The target is the bromodomain of transcription initiation factor TFIID subunit 1 from rice (Oryza sativa subsp. japonica).

Target sequence: KRHRGGEVELSNILEKIVDHLRTMSCSFLFRKPVTKKEAPDYFDIIERPMDLGTIRDKVRKMEYKNREDFRHDVAQIALNAHTYNLNRHPHIPPLADELLELCDYLLEES

Starting antibody Fv, with each chain numbered sequentially: VH: EVQLVESGAEVKKPGSSVKVSCKASGDTFSNYAYSWVRQAPGQGLEWMGGIALEYDVINYAQKFQGRVTITADESTSTAYMELSSLRSEDTAVYYCARGDGQDYWNANFFANLGVWGQGTTVTVSS VL: QSALTQPASVSGSLGQSVTISCTGSSSYKDRLFDVSWYQQHPGKAPNLMIYDKKRSSGVSNRFSGSKSGNTASLTISGLQAEDEADYYCSSRNLFDQGVFGGGTKLTVL

The predicted pose of the binder on its target:
Amino acid sequence: KRHRGGEVELSNILEKIVDHLRTMSCSFLFRKPVTKKEAPDYFDIIERPMDLGTIRDKVRKMEYKNREDFRHDVAQIALNAHTYNLNRHPHIPPLADELLELCDYLLEES
Amino acid sequence: EVQLVESGAEVKKPGSSVKVSCKASGDTFSNYAYSWVRQAPGQGLEWMGGIALEYDVINYAQKFQGRVTITADESTSTAYMELSSLRSEDTAVYYCARGDGQDYWNANFFANLGVWGQGTTVTVSS
Amino acid sequence: QSALTQPASVSGSLGQSVTISCTGSSSYKDRLFDVSWYQQHPGKAPNLMIYDKKRSSGVSNRFSGSKSGNTASLTISGLQAEDEADYYCSSRNLFDQGVFGGGTKLTVL
């Protein structure tokens, strides 16, 4: 399947960003999808699961038409972390906030 | 009793490389993170990089990216820092330092350096 | 050029208190995370005094740390001659890199 040059350029930029995010300490818990084994009630509470692995796959399939759609998925990680962990693991939502903050920095510099 | 013992002083020529070792004792080596910090004569402290063994993380200060390599050998409880393409400006005392414990959620183990080696003086001159 | 700004020197009289500041940059990259403070006497390795406002083991309660906004502070009360040293703040940046301030020389008068 062929893609236009602008779509390939955006995909390359976003891939560098998501790969950078996946190397940072704040991303450790968000690199792969949450499994039912790890959190049996997760899918009862979280309507739209998201993680950096899934985002990377979407980047490689050129599913993001702009930076804002990419950012929206990273923001979903933070929203999910707050929704699930506020009264469970209060130290986890701040890590997701840091991830989104880093994402904003990297998008601005791209 | 936690100790970090560094290798001895080195005199090097410009353009060469130096590799400083840091042997840890007293605790389980792989449970901690190790940083390398240098101090040129009359100057301040400068973080060069660090390794967090449990998470397989190695990070470097931007200034040293491409010239510094940090490794560790768990079998000997030893961390290493190698600095290549030496210049006279690299003349400094090189410290290894260890974070006080595991705090991987905050990544502060590179900054909370509770145990320090004695320092290794590296002199770069022709 | 440090991302953490400290005054070059401060001074205080025996028995008095002194405060050393450490200010981060306003950029995302250099936002101020948890701050550690180190004391260094001439010819010696640095010694960790404060991490995230808590005193390191064996450190006198005359040393205290605080943080407000983008500025951390080390306060030393009841100044003694032995407190004369260089003091460094340290933190990390958004890229998990360690950062030191430029250092502050404390002179006890």

All structures and binding outcomes here are computed predictions, and none has been measured in an experiment.

What happens if the starting design, our first parent, takes heavy-chain Asp100Pro in CDR-H3 and light-chain Asp34Gly in CDR-L1? The pair is expected to hurt. Neither aspartate keeps a contact with the target, and the variant cannot be placed reliably. Proline restricts a backbone and glycine loosens it, so altered loop shape is a possible cause.

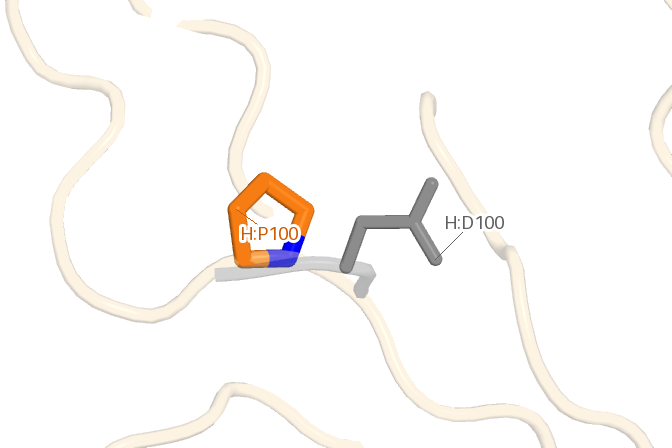
Heavy-chain Asp100Pro, with the old side chain gray and the new one orange; target residues, blue in other close-ups, are too distant to appear. Each close-up shows one of several predicted models, with close polar atoms joined by dashes; the description keeps to bonds found in a majority of the models.

How does light-chain Asp96Tyr fare in CDR-L3? It is predicted to be very damaging. The aspartate rests against target Met24 and hydrogen-bonds to both the side chain and backbone of target Ser25. Tyrosine removes a like charge near target Glu98 but leaves the binding geometry uncertain, suggesting that the compact, hydrogen-bonded fit outweighs the repulsion.

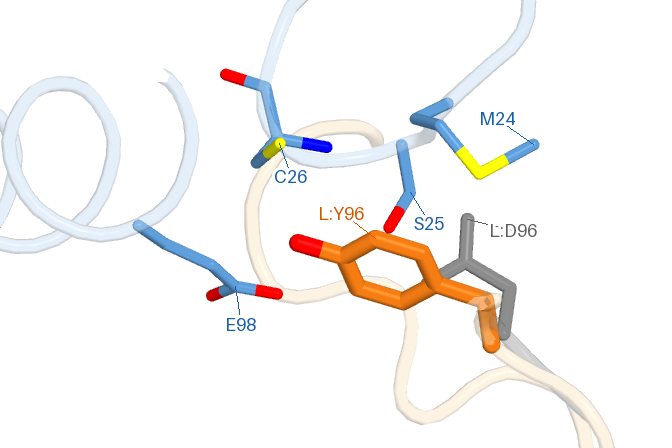
Light-chain Asp96Tyr beside target Met24, Ser25, Cys26 and Glu98.

What about light-chain Tyr28Arg in CDR-L1? This mutation is expected to help greatly, and the variant becomes the parent. Tyrosine lies against target Glu101 and Tyr105. Arginine keeps the Tyr105 contact and adds a salt bridge to target Glu108, so its length and charge seem to suit this acidic helix. Heavy-chain Tyr55 also gains a backbone hydrogen bond to target Arg31, and heavy-chain Val57 meets target Ser25.

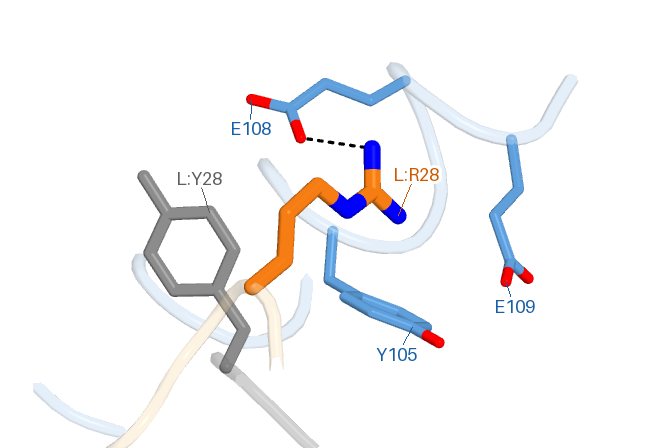
Light-chain Tyr28Arg with target Tyr105, Glu108 and Glu109.

What does light-chain Leu94Trp do in CDR-L3? It is expected to hurt badly. Leucine nestles against target Glu101, Leu102 and Tyr105. Tryptophan keeps only the first two, and light-chain Arg28 loses Tyr105 as well. The larger ring probably disturbs a close fit.

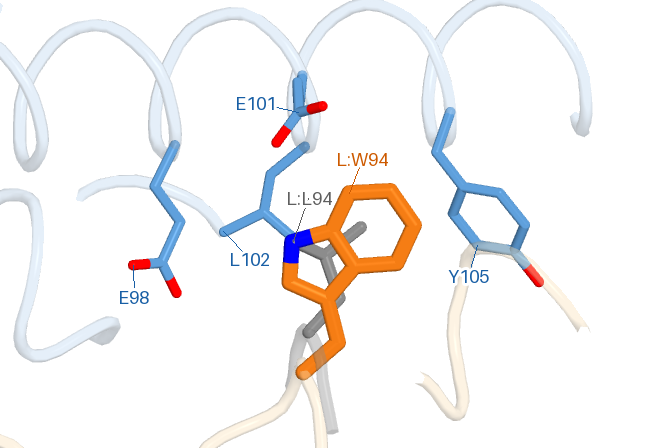
Light-chain Leu94Trp among target Glu98, Glu101, Leu102 and Tyr105.

What if light-chain Arg28His/Phe33Arg moves the arginine along CDR-L1? The combination is predicted to be damaging. Position 28 gives up target Tyr105 and Glu108, and position 33 leaves target Glu98. Both turn to target Glu101, histidine with a hydrogen bond and arginine with a salt bridge, while light-chain Arg31 loses its own bridge there. Three side chains may be competing for one carboxylate.

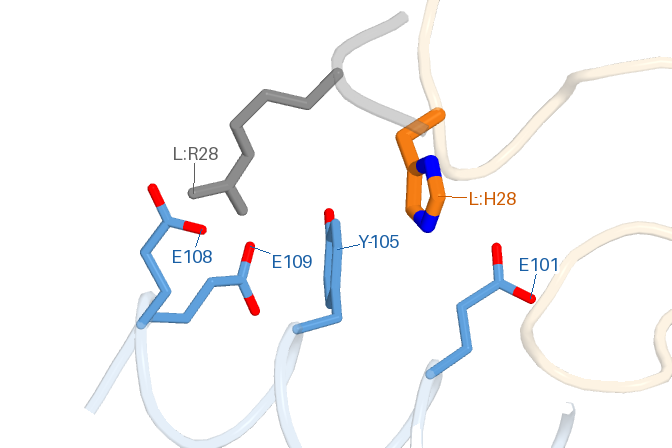
Light-chain Arg28His near target Glu101, Tyr105, Glu108 and Glu109.

How much does one hydroxyl matter, as in light-chain Phe95Tyr in CDR-L3? Adding it is expected to hurt. Phenylalanine touches target His20, Leu102 and Tyr105, whereas tyrosine retains only Leu102 and hydrogen-bonds to target Glu109. Light-chain Arg28 also loses target Tyr105 and Glu108, and the new bond apparently cannot repay these losses.

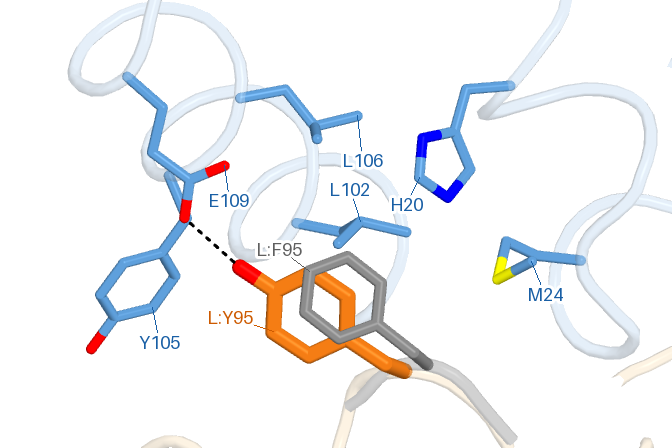
Light-chain Phe95Tyr with target His20, Leu102, Tyr105 and Glu109.

What follows from heavy-chain Phe109Thr in CDR-H3? The mutation is predicted to be severely damaging. The phenyl ring sits against target Ser25, while the shorter threonine has no lasting contact. Heavy-chain Tyr55 picks up Ser25, but seems a poor substitute.

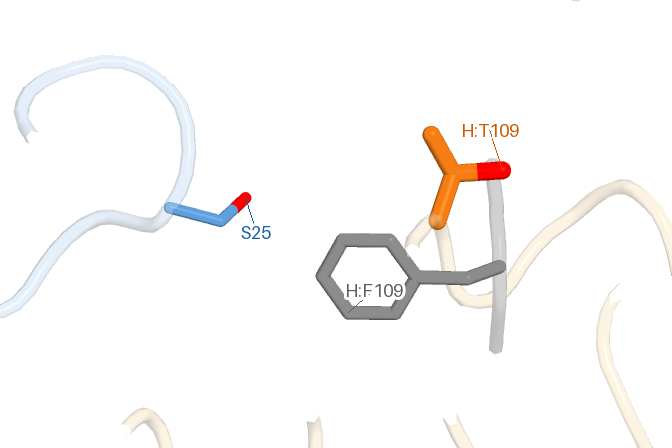
Heavy-chain Phe109Thr beside target Ser25.

How about heavy-chain Tyr55Val in CDR-H2 with light-chain Arg31Asn in CDR-L1? Together they are expected to hurt considerably. Valine preserves tyrosine's contact with target Phe28 and its backbone hydrogen bond to target Arg31. Asparagine only grazes target Glu101, where arginine forms a salt bridge. That bridge is the visible loss, though the two effects cannot be separated.

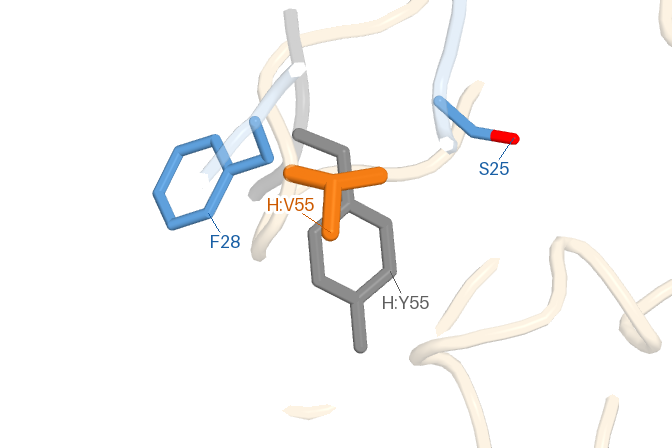
Heavy-chain Tyr55Val with target Ser25 and Phe28.

Does light-chain Lys29Ile in CDR-L1 change anything? Yes, it is predicted to be damaging. Both side chains lean on target Tyr105, although light-chain Asp96 loses target Met24. The contacts explain little, but lysine's charge may be useful near an acidic surface.

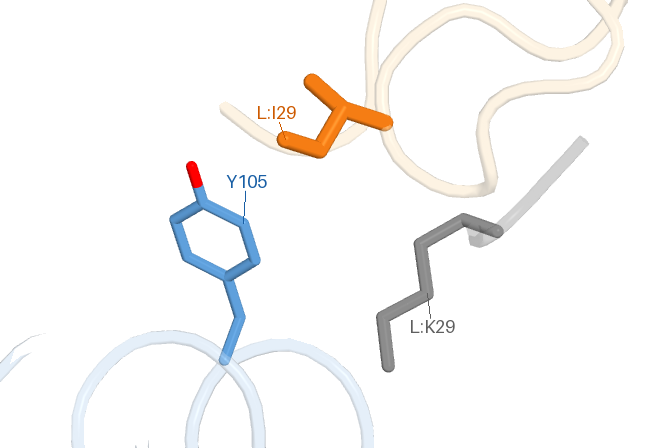
Light-chain Lys29Ile next to target Tyr105.

Where does heavy-chain Asn59Asp/Ala107Gly, in CDR-H2 and CDR-H3, take us? It is expected to hurt a great deal. In the parent, the asparagine just brushes target Met24 and the alanine target Ser25. The variant has no dependable modelled arrangement, and such faint contacts do not explain the drop.

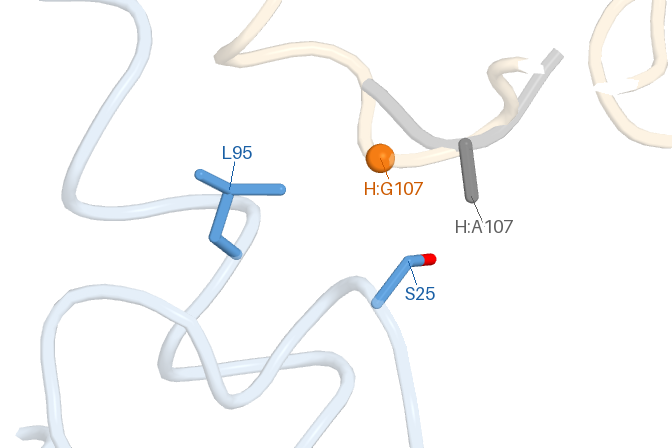
Heavy-chain Ala107Gly near target Ser25 and Leu95.

What of heavy-chain Ala107Gln with light-chain Phe95Leu? This pair is predicted to be advantageous and is carried into the parent. Glutamine reaches further than alanine, hydrogen-bonding to target Ser25 and Glu98 and touching target Cys26 and Leu95. The new leucine keeps target Tyr105 but releases His20 and Leu102, and light-chain Asp96 no longer sits close to the like charge of target Glu98. Either mutation could supply the gain.

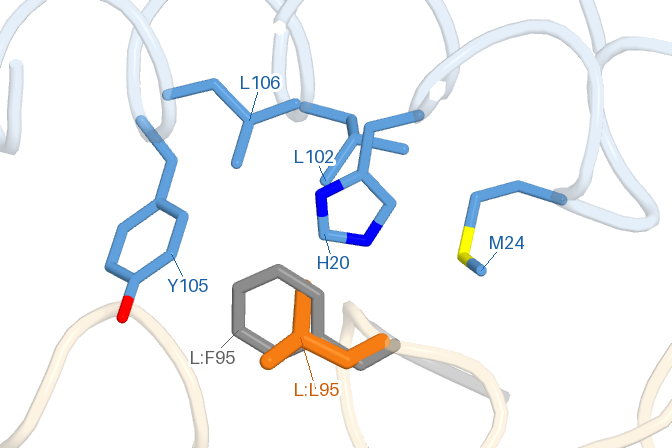
Light-chain Phe95Leu with target His20, Met24, Leu102 and Tyr105.

What comes of heavy-chain Gly101Leu in CDR-H3 with light-chain Lys53Asn in CDR-L2? They are predicted to be tolerated, with no clear gain, so the parent stays. Neither position holds a target contact before or after. Elsewhere the shifts may cancel: heavy-chain Tyr104 moves from target Leu29 to Ser25, heavy-chain Trp105 takes up Leu29, and light-chain Phe33 loses target Glu98.

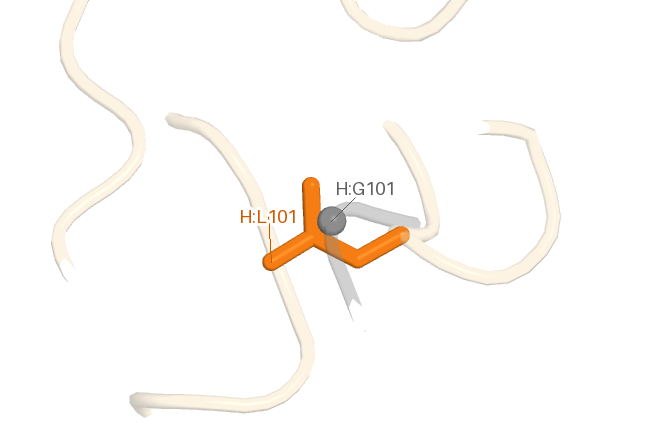
Heavy-chain Gly101Leu, with no target residue near enough to draw.

How does light-chain Arg28Lys/Leu95Asn compare with the parent? It is predicted to be highly damaging. Both parent residues contact target Tyr105, and arginine also bridges to target Glu108. The variant's placement is uncertain, but lysine lacks arginine's flat guanidinium group and asparagine is polar, so either might spoil the fit.

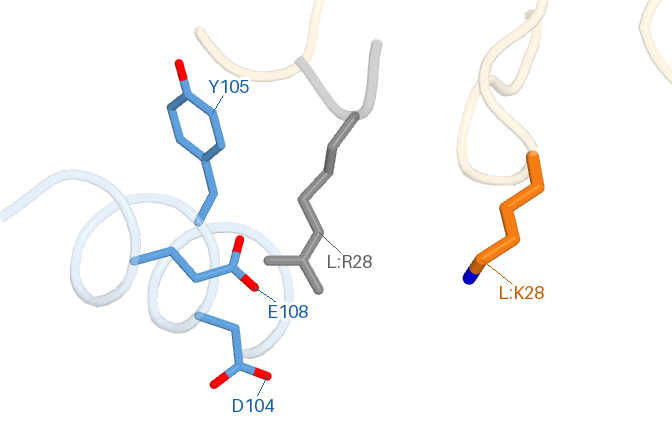
Light-chain Arg28Lys with target Asp104, Tyr105 and Glu108.

And light-chain Arg28Lys/Leu95Tyr? This too is expected to hurt sharply. The same two partners of target Tyr105 are replaced, and again no trustworthy complex emerges. The shared lysine is a suspect, but tyrosine at 95 has already fared worse than phenylalanine, so the blame remains open.

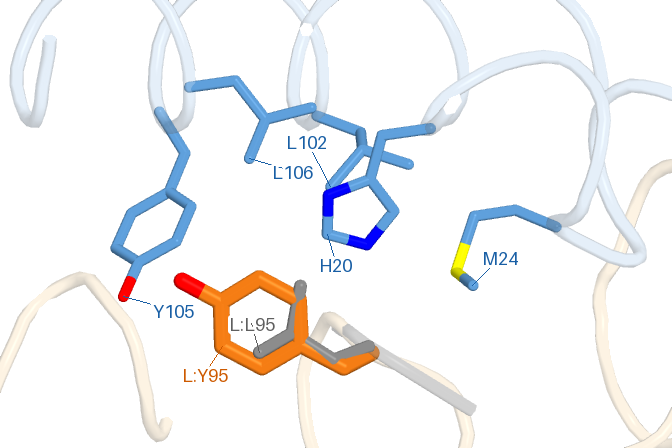
Light-chain Leu95Tyr among target His20, Met24, Leu102 and Tyr105.

What happens with heavy-chain Gln107Gly alone? It is predicted to be tolerated, about level with the parent, which is retained. Glutamine's hydrogen bonds and packing vanish, leaving glycine scarcely touching target Ser25. Heavy-chain Tyr104 trades target Leu29 for Ser25 and a hydrogen bond to target Arg31, and heavy-chain Trp105 gains target Phe28, while heavy-chain Tyr55 and Val57 each lose a contact. The neighbours in CDR-H3 appear to compensate.

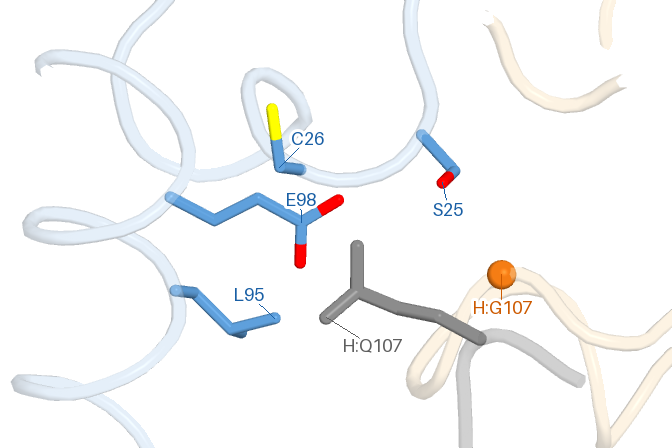
Heavy-chain Gln107Gly with target Ser25, Cys26, Leu95 and Glu98.

What does the combination heavy-chain Gly101Leu/Gln107Gly give? It is expected to help, and this variant becomes the parent. The contacts shift just as with Gln107Gly alone, which points to Leu101 as the difference. Yet the leucine has no stable target contact, so the interface does not explain the gain. Perhaps it steadies the loop when position 107 is glycine.

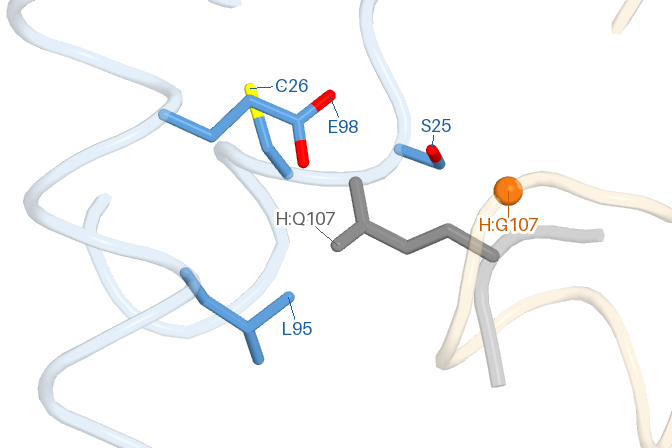
Heavy-chain Gln107Gly in the paired variant, beside target Ser25, Cys26, Leu95 and Glu98.

That variant is the best overall and is predicted to bind far better than the start, through a confidently modelled interface. It carries heavy-chain Gly101Leu/Ala107Gly and light-chain Tyr28Arg/Phe95Leu.

Final sequence: VH: EVQLVESGAEVKKPGSSVKVSCKASGDTFSNYAYSWVRQAPGQGLEWMGGIALEYDVINYAQKFQGRVTITADESTSTAYMELSSLRSEDTAVYYCARGDLQDYWNGNFFANLGVWGQGTTVTVSS VL: QSALTQPASVSGSLGQSVTISCTGSSSRKDRLFDVSWYQQHPGKAPNLMIYDKKRSSGVSNRFSGSKSGNTASLTISGLQAEDEADYYCSSRNLLDQGVFGGGTKLTVL

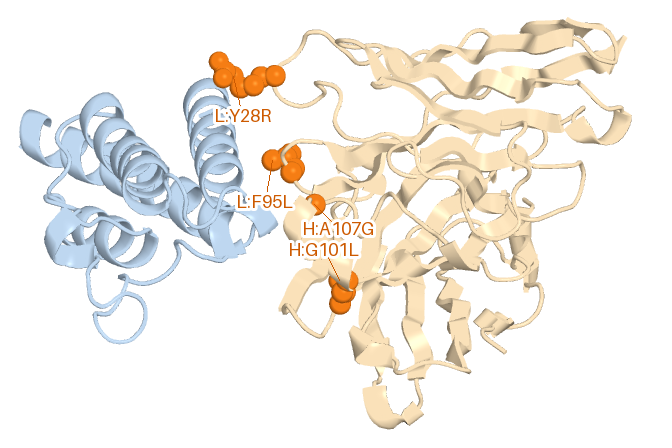
The whole final complex, with the target pale blue, the binder pale orange and side chains that differ from the start as orange spheres.

So what does this target want from a binder? The predictions favor positive charges spread along its acidic helix, with light-chain Arg28, Arg31 and Arg92 meeting target Glu108, Glu101 and Glu98 respectively. Around target Tyr105 they favor light-chain Lys29 and moderately sized hydrophobic residues at light-chain 94 and 95. Target Ser25 is best served by hydrogen bonds from light-chain Asp96 and by the ring of heavy-chain Phe109, while the aromatic heavy-chain Tyr55, Tyr104 and Trp105 gather around target Phe28. Heavy-chain Leu101 and Gly107 are favored as a pair.

The predictions argue against tryptophan at light-chain 94, tyrosine at light-chain 95 or 96, isoleucine at light-chain 29 and threonine at heavy-chain 109. Less certainly, because those mutations come in pairs, they also discourage replacing the salt-bridging arginines or crowding several side chains onto one glutamate.